# Reading a nanobody interface with a Halorubellus branching enzyme

The starting design was a nanobody (VHH) modelled against the 1,4-alpha-glucan branching enzyme of Halorubellus, of which the sequence below may be a single domain. All structures and binding effects described here came from computation rather than experiment.

Target: MSRTVLPSGGQGDATTNHEAIRRWAAARDATPARAGPNAEGVLRFTFPDTDRFAAITWSEFFATFERERLAFVYEPTDDASRFYKFVDRDAV

Starting nanobody: QVQLQESGGGLVQAGGSLRLSCAASGNTISDYVIGWYRQAPGKEREFVAAINDDGDTKYADSVKGRFTISRDNAKNTVYLQMNSLKPEDTAVYYCASIFDQYWGQGTQVTVSS

Backbone model:
């Protein structure tokens, strides 16, 4: 992850590792979701105090993640941070 | 792609307030995690505040309690409300889409004692 300026002042990490993404979500009590009403909606997470997105299963989440060749960008040193983005795998 | 343009900078006395705007064009600002950064002459650019699409916010310790970041989706704009300004807040302020690295051109804030 080159040159991303994070809120913490450090570099962000990018990962395609499914277990790392699950651990990130579990640490924040987040559940997999989509923005938008259809199967082609953007992947998101729903957190306990938000309810803006439609829940999906981890199976659906990772099928989309791989089909669209995504990478997950996040703050590696802040277990409470909810700052993240799914980006094109080729952009990282 | 999104283009970001800052405005609202100027000269203000210590203790005063300013509100900066970061207007987006070419795309919807709520699709981006937006941050404010500042750079004083001869210093490295430093993080000030950020807001994500859920409305979560984060602040540098040096501005916490004095600055507030917010978003108005109808105007496609992110704001930085700066209160209790100090001379050390003097800098060029930039907004950016943090994970996409789109940057504005900056707006000068000068706080006189």
């Amino acid at each position: 992850m080159s040159r991303t300026v994070l809120p913490s002042g450090g570099q962000g990490d990018a990962t395609t590792n499914h277990e790392a993404i699950r651990r990130w979500a579990a640490a924040r009590d987040a559940t997999p979701a989509r923005a938008g009403p259809n199967a082609e909606g953007v992947l998101r997470f729903t957190f306990p105090d938000t309810d803006r997105f439609a829940a999906i299963t981890w199976s659906e989440f990772f099928a989309t993640f791989e089909r669209e060749r995504l990478a997950f960008v996040y703050e590696p040193t802040d277990d409470a941070s909810r700052f993240y983005k799914f980006v094109d795998r080729d952009a990282v | 792609q999104v283009q970001l343009q800052e405005s609202g900078g100027g000269l203000v006395q210590a203790g005063g307030s300013l509100r900066l705007s970061c207007a987006a064009s070419g795309n919807t600002i709520s699709d981006y995690v937006i941050g404010w950064y500042r750079q004083a002459p001869g210093k490295e650019r430093e993080f000030v505040a950020a807001i994500n699409d859920d409305g979560d916010t984060k602040y540098a310790d040096s501005v916490k309690g004095r600055f507030t970041i917010s978003r108005d989706n109808a105007k496609n704009t992110v704001y930085l409300q700066m209160n209790s300004l100090k001379p050390e807040d003097t800098a060029v302020y930039y907004c950016a889409s943090i994970f996409d690295q789109y940057w504005g051109q900056g707006t000068q804030v000068t706080v006189s004692s």

Residues are numbered sequentially along each chain, without an antibody scheme. The nanobody's V33, A50, N52, K58 and F99 gathered around target F83. In CDR2, D53, D54 and D56 formed salt bridges with target arginines, while K58 paired with target E75 and D78. In CDR3, D100 paired with target K85. I98 and the framework residues Y37 and F47 lay along the target's N-terminal stretch.

Each variant was built on the best design so far, called the template.

## 1. D56L and I98Y

Together, D56L and I98Y left predicted affinity about level, and neither was kept. Leucine lay against target F47 and R82 but gave up the R82 salt bridge. Tyrosine traded isoleucine's contacts with target L6 and P7 for F83 and a hydrogen bond to E75, and the pose shifted. Gains and losses may have cancelled.

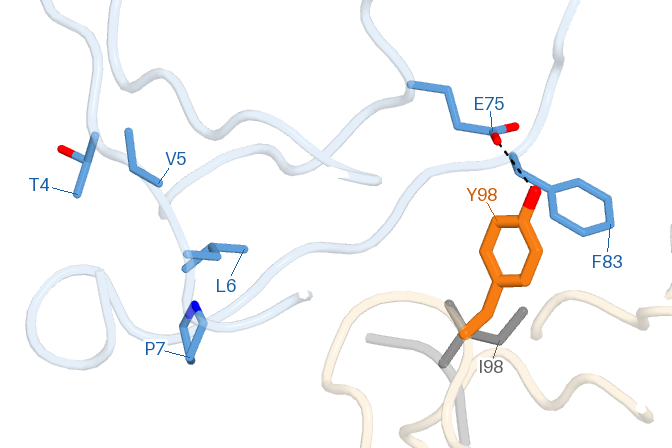
I98Y near target L6, P7, E75 and F83, with the old side chain gray, the new one orange and target residues blue. Here and below, any dashes link polar atoms that lie close in one sampled model; the discussion ignores those that don't recur across predictions.

## 2. D54N and F99M

With D54N and F99M, the modelled interface deteriorated. D54 had paired with target R52, and F99 had nestled among target L6, V73, F83, Y84 and K85. The variant could not be placed reliably. Flexible methionine may replace a flat ring poorly, but the substitutions were not separated.

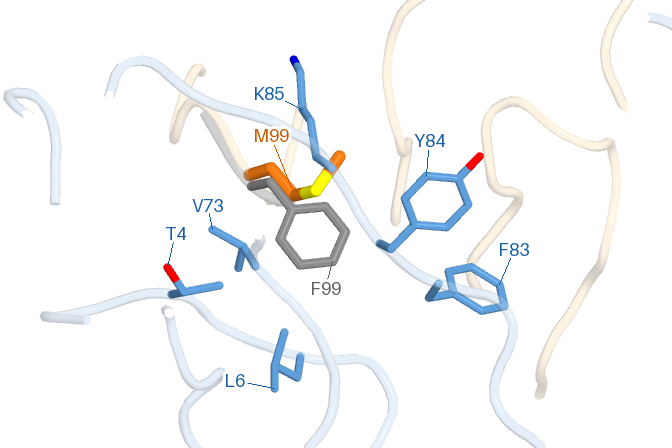
F99M laid onto the template's pose, among target L6, V73, F83, Y84 and K85.

## 3. D56G

Predicted affinity fell with D56G. Aspartate had rested against target R82 and paired with its charge. Glycine can do neither and may also have loosened CDR2, although there was no dependable pose to check.

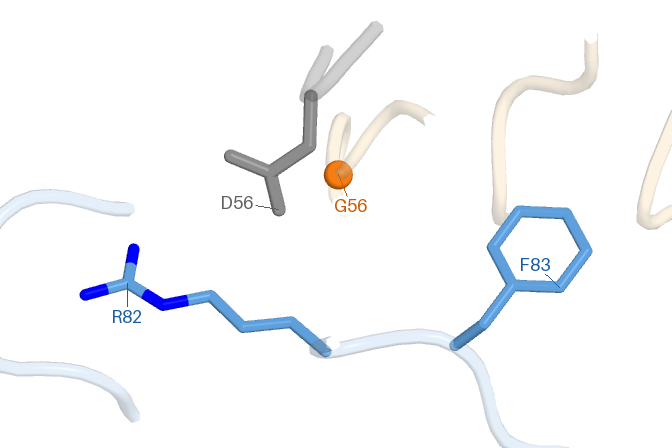
D56G beside target R82 and F83.

## 4. Q101E

The CDR3 substitution Q101E made the modelled interface deteriorate. Glutamine had only grazed target R3 and T4, and glutamate merely brushed target K85. Such marginal contacts did not explain the decline.

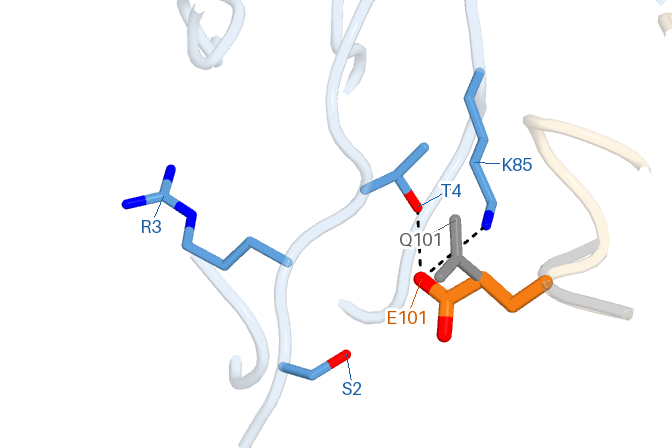
Q101E with the old binder laid onto the new pose, near target R3, T4 and K85.

## 5. D53Q and D54R

D53Q with D54R caused a steep fall in predicted affinity, and the pose became uncertain. Both aspartates had paired with target R52, and D53 also with target R44. Removing their negative charges while adding a positive one probably suited this basic patch badly.

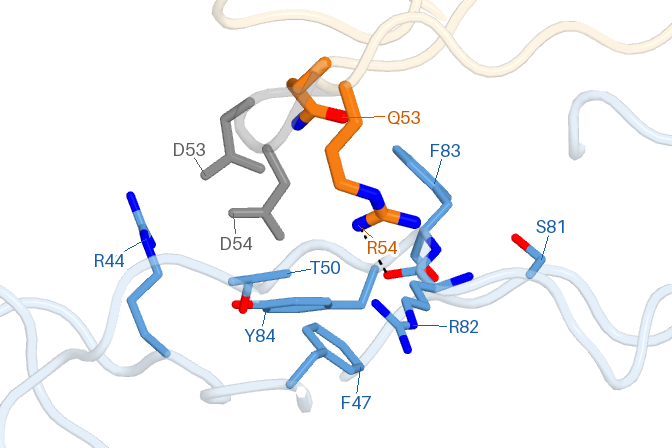
D53Q and D54R near target R44, F47, T50 and R82.

## 6. D31H

After D31H in CDR1, the modelled interface deteriorated. D31 had made no consistent contact with the target, and the variant had no trustworthy pose, so the contacts offered no explanation.

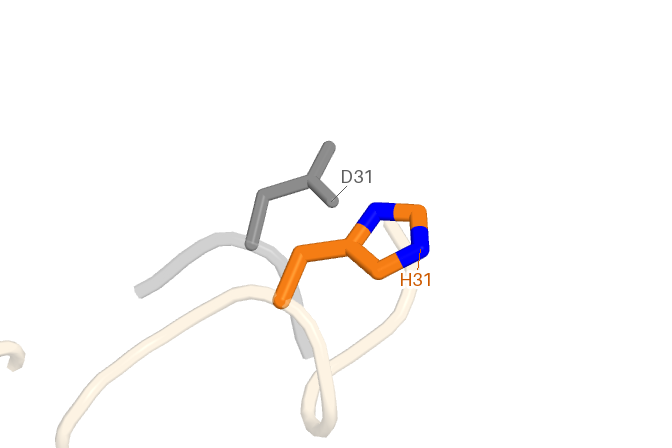
D31H, with no target residue near enough to draw.

## 7. F99W

F99W lowered predicted affinity. Phenylalanine had occupied a largely hydrophobic site bordered by target L6, V73 and F83, whereas tryptophan gave no settled arrangement. Its larger ring may not have fitted, suggesting that shape mattered as well as aromatic character.

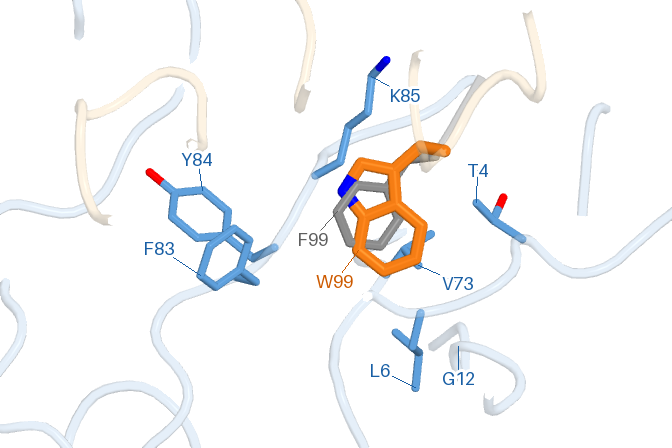
F99W among target L6, V73, F83, Y84 and K85.

## 8. K58M and Q101N

The modelled interface deteriorated sharply under K58M and Q101N, leaving the pose unresolved. Methionine resembles lysine's hydrocarbon stem but cannot form its salt bridges to target E75 and D78. Lost charge was a plausible cause, though the peripheral position 101 had also proved sensitive in variant 4.

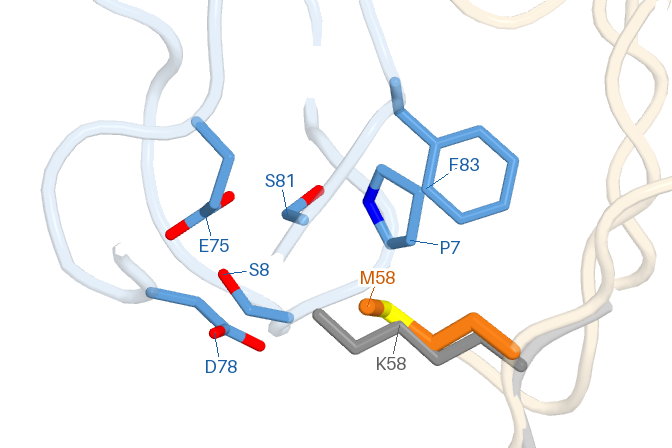
K58M near target P7, E75, D78 and F83.

## 9. I98Y

With I98Y alone, predicted affinity rose, and this variant became the template. Isoleucine had touched target L6 and P7. Tyrosine kept L6, reached target F83 and hydrogen-bonded to target E75, so a ring with a polar tip seemed to suit this mixed surface.

As the pose shifted, binder Y37 left target V5, while binder D31 gained a salt bridge to target R44. The comparison with variant 1 implied that D56L had offset the benefit there.

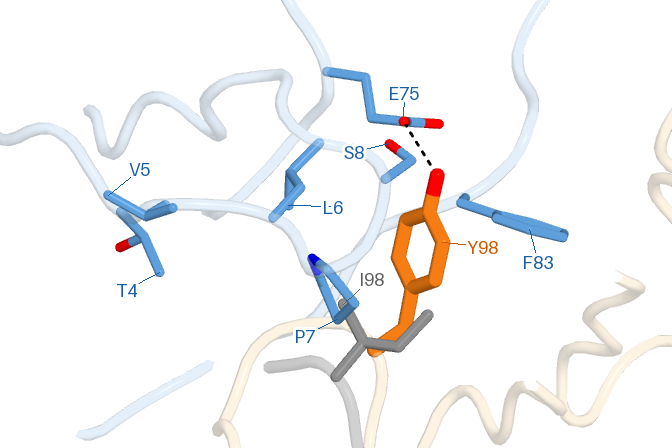
I98Y beside target V5, L6, P7, E75 and F83.

## 10. D56I

On the new template, D56I made predicted affinity fall. Isoleucine contacted target T50 and R82 and removed a negative charge near target D49. However, the salt bridge to target R82 disappeared, as did that between binder D53 and target R52, and these losses apparently weighed more.

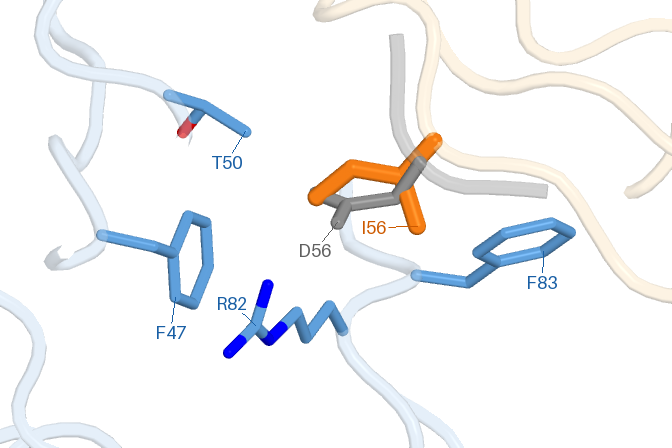
D56I near target F47, T50, R82 and F83.

## 11. D100E

D100E left predicted affinity essentially unchanged and was not adopted. The longer acid preserved the salt bridge to target K85, and the backbones of binder Y98 and F99 gained hydrogen bonds to target Q11. Losses elsewhere, including binder D31's pairing with target R44, may have balanced this.

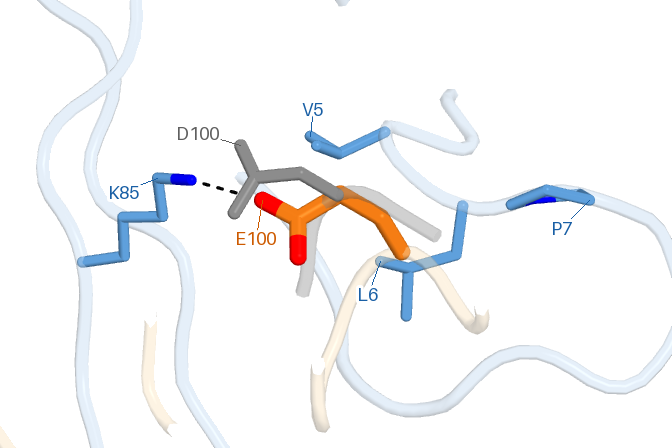
D100E with target V5, L6, P7 and K85.

## 12. A50M

The modelled interface deteriorated with A50M. Like alanine, methionine touched target F83, but binder Y98 lost that ring, K58 lost its salt bridge to target D78, and F99 left target L6. Extra bulk in CDR2 probably displaced useful neighbours.

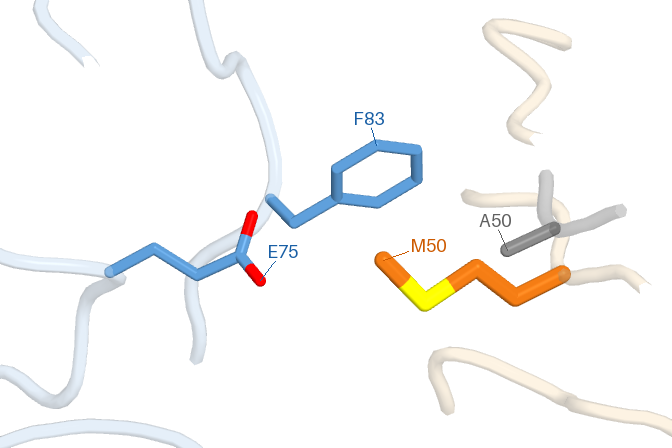
A50M beside target E75 and F83.

## 13. D53W and D100Q

Combining D53W and D100Q sent predicted affinity far down, with no reliable placement. D53 had paired with target R44 and R52, and D100 with target K85. Neutralising either acid, or introducing the bulky indole, could have contributed.

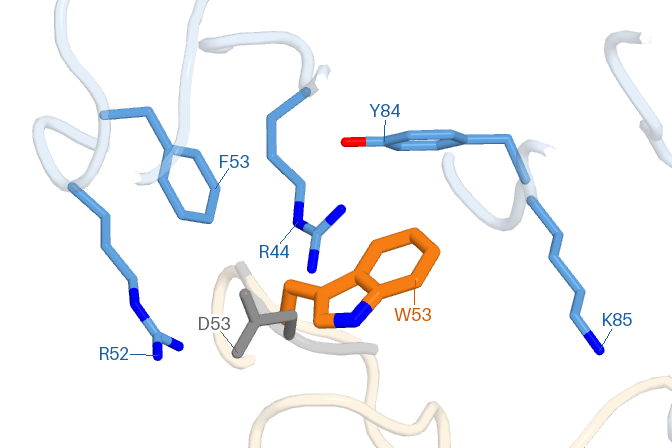
D53W near target R44, R52 and F53.

## 14. D54N and D100E

With D54N and D100E the modelled interface improved, and both entered the template. D54 had by now been touching target F47 without a salt bridge, and asparagine added contact with target F53. E100 kept the pairing with target K85, and the backbone hydrogen bonds to target Q11 reappeared.

Since D100E alone had been neutral, D54N made the difference, at least alongside E100. An uncharged amide plausibly sat better among aromatic rings than an unpaired carboxylate.

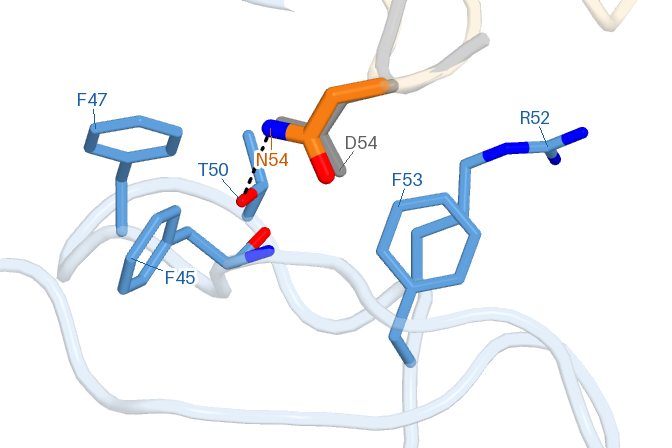
D54N among target F45, F47, R52 and F53.

## 15. Y32Q and A50Y

Predicted affinity fell heavily with Y32Q and A50Y, and no clear pose emerged. Y32 had only skimmed target K85, whereas A50 had sat against target F83. Crowding at position 50 would agree with variant 12, but Y32Q may have shared the blame.

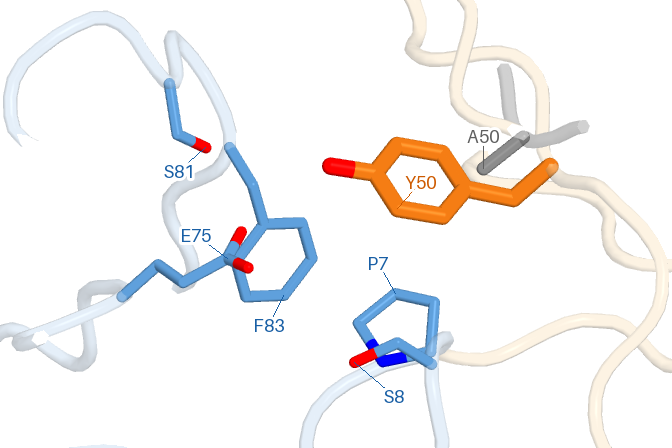
A50Y near target P7, E75, S81 and F83.

## 16. K58H

K58H alone made the modelled interface deteriorate severely. Lysine had stretched along target F83 to pair with target E75 and D78. Shorter and mostly uncharged, histidine probably could not serve this acidic patch, though its placement was uncertain.

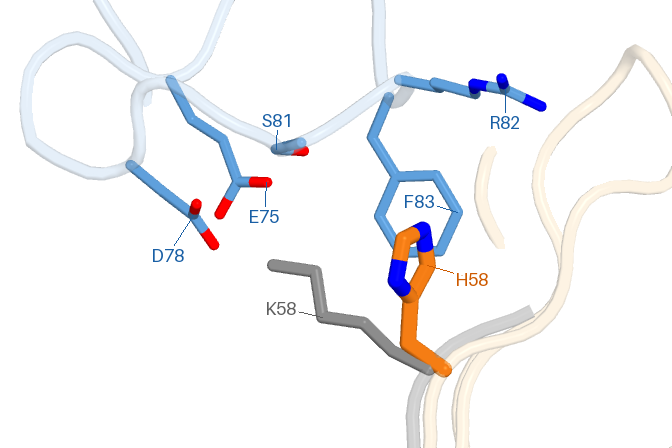
K58H laid onto the template's pose, beside target E75, D78 and F83.

## 17. N54D and Y98I

The reversions N54D and Y98I brought a large fall in predicted affinity. The pose shifted, restoring D54's salt bridge to target R52. Isoleucine touched target L6 but lacked tyrosine's contacts with target E75 and F83, and the backbone bonds to target Q11 vanished. The recovered salt bridge evidently did not compensate.

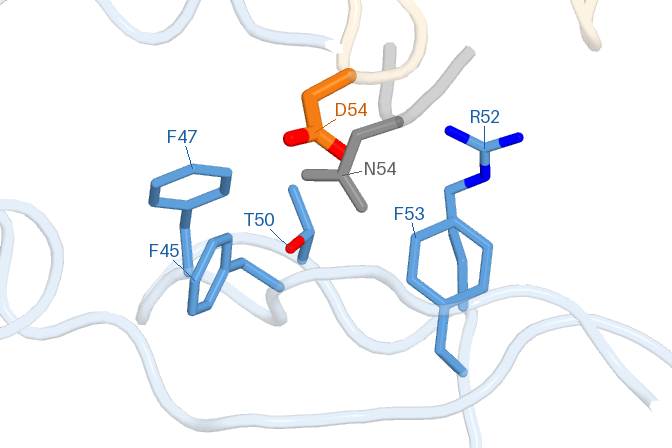
N54D among target F47, T50, R52 and F53.

## 18. D31S and K58H

Under D31S and K58H, the modelled interface deteriorated greatly and the pose was undetermined. D31 had bonded to target K85 through its backbone, which serine could in principle also do. K58H had been very damaging alone, so the effect of D31S remained unknown.

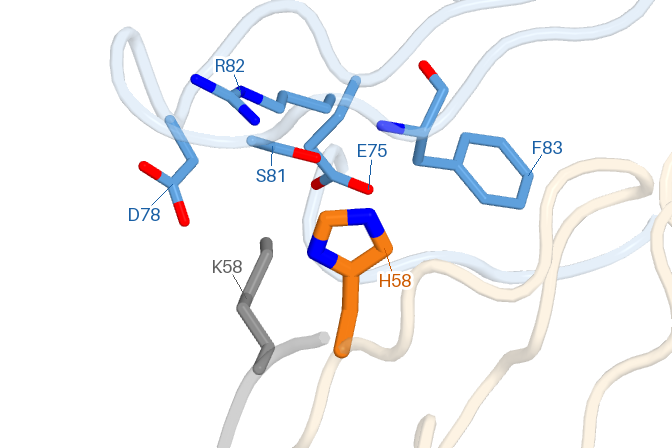
K58H near target E75, D78, S81 and F83.

## 19. D56I

When D56I was made on the template carrying N54 and E100, predicted affinity rose, and it was kept. Isoleucine surrendered the salt bridge to target R82 but lay against both R82 and F83, while binder N54 gained contact with target Y84. In variant 10, the same side chain had met target T50 instead of F83. The intervening substitutions may have positioned the loop so that hydrophobic contact repaid the lost charge.

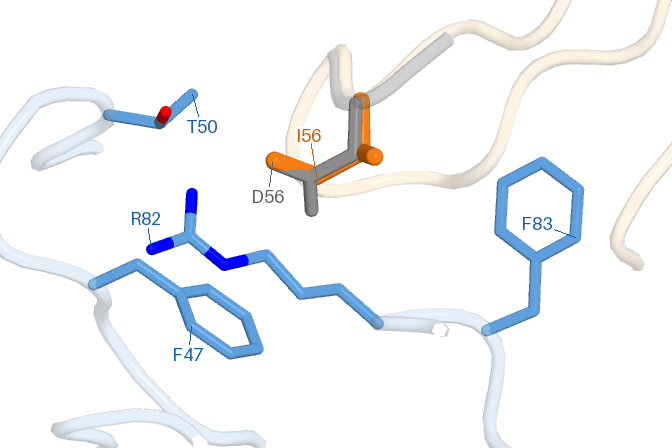
D56I beside target F47, T50, R82 and F83.

## The resulting design and what the target favors

Variant 19 was the best overall, carrying D54N, D56I, I98Y and D100E. Its interface was confidently modelled, and its predicted affinity stood far above that of the start.

Final nanobody: QVQLQESGGGLVQAGGSLRLSCAASGNTISDYVIGWYRQAPGKEREFVAAINDNGITKYADSVKGRFTISRDNAKNTVYLQMNSLKPEDTAVYYCASYFEQYWGQGTQVTVSS

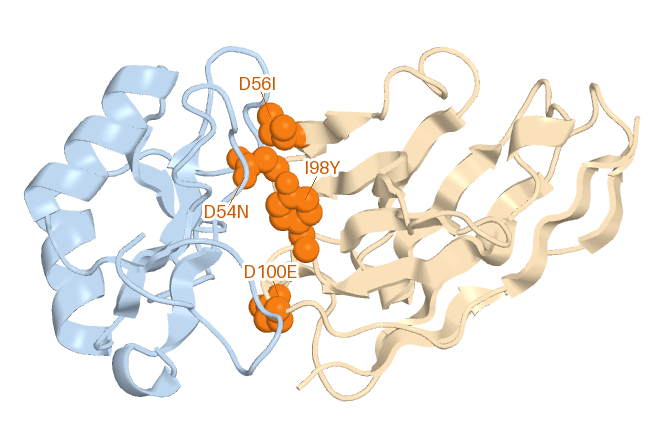
The whole final complex, with the target pale blue, the binder pale orange and the side chains that differ from the start as orange spheres.

The predictions favored a binder that enclosed target F83 without crowding it. That meant a small alanine at 50, a tyrosine at 98 that also bonded to target E75, and phenylalanine at 99. Around this core they favored complementary charges: lysine at 58 for target E75 and D78, aspartate at 53 for target R44, and an acid at 100 for target K85.

With Y98 and E100 present, neutral asparagine was preferred at 54, where it finally hydrogen-bonded to target Y84 and the backbone of target F45. Isoleucine at 56 helped only after N54 and E100 were in place.

The predictions disfavored bulk at 50, tryptophan at 99, glycine at 56 and variants lacking the charge at 53 or 58. Histidine at 31 and glutamate at 101 also fared poorly, for reasons the contacts did not reveal.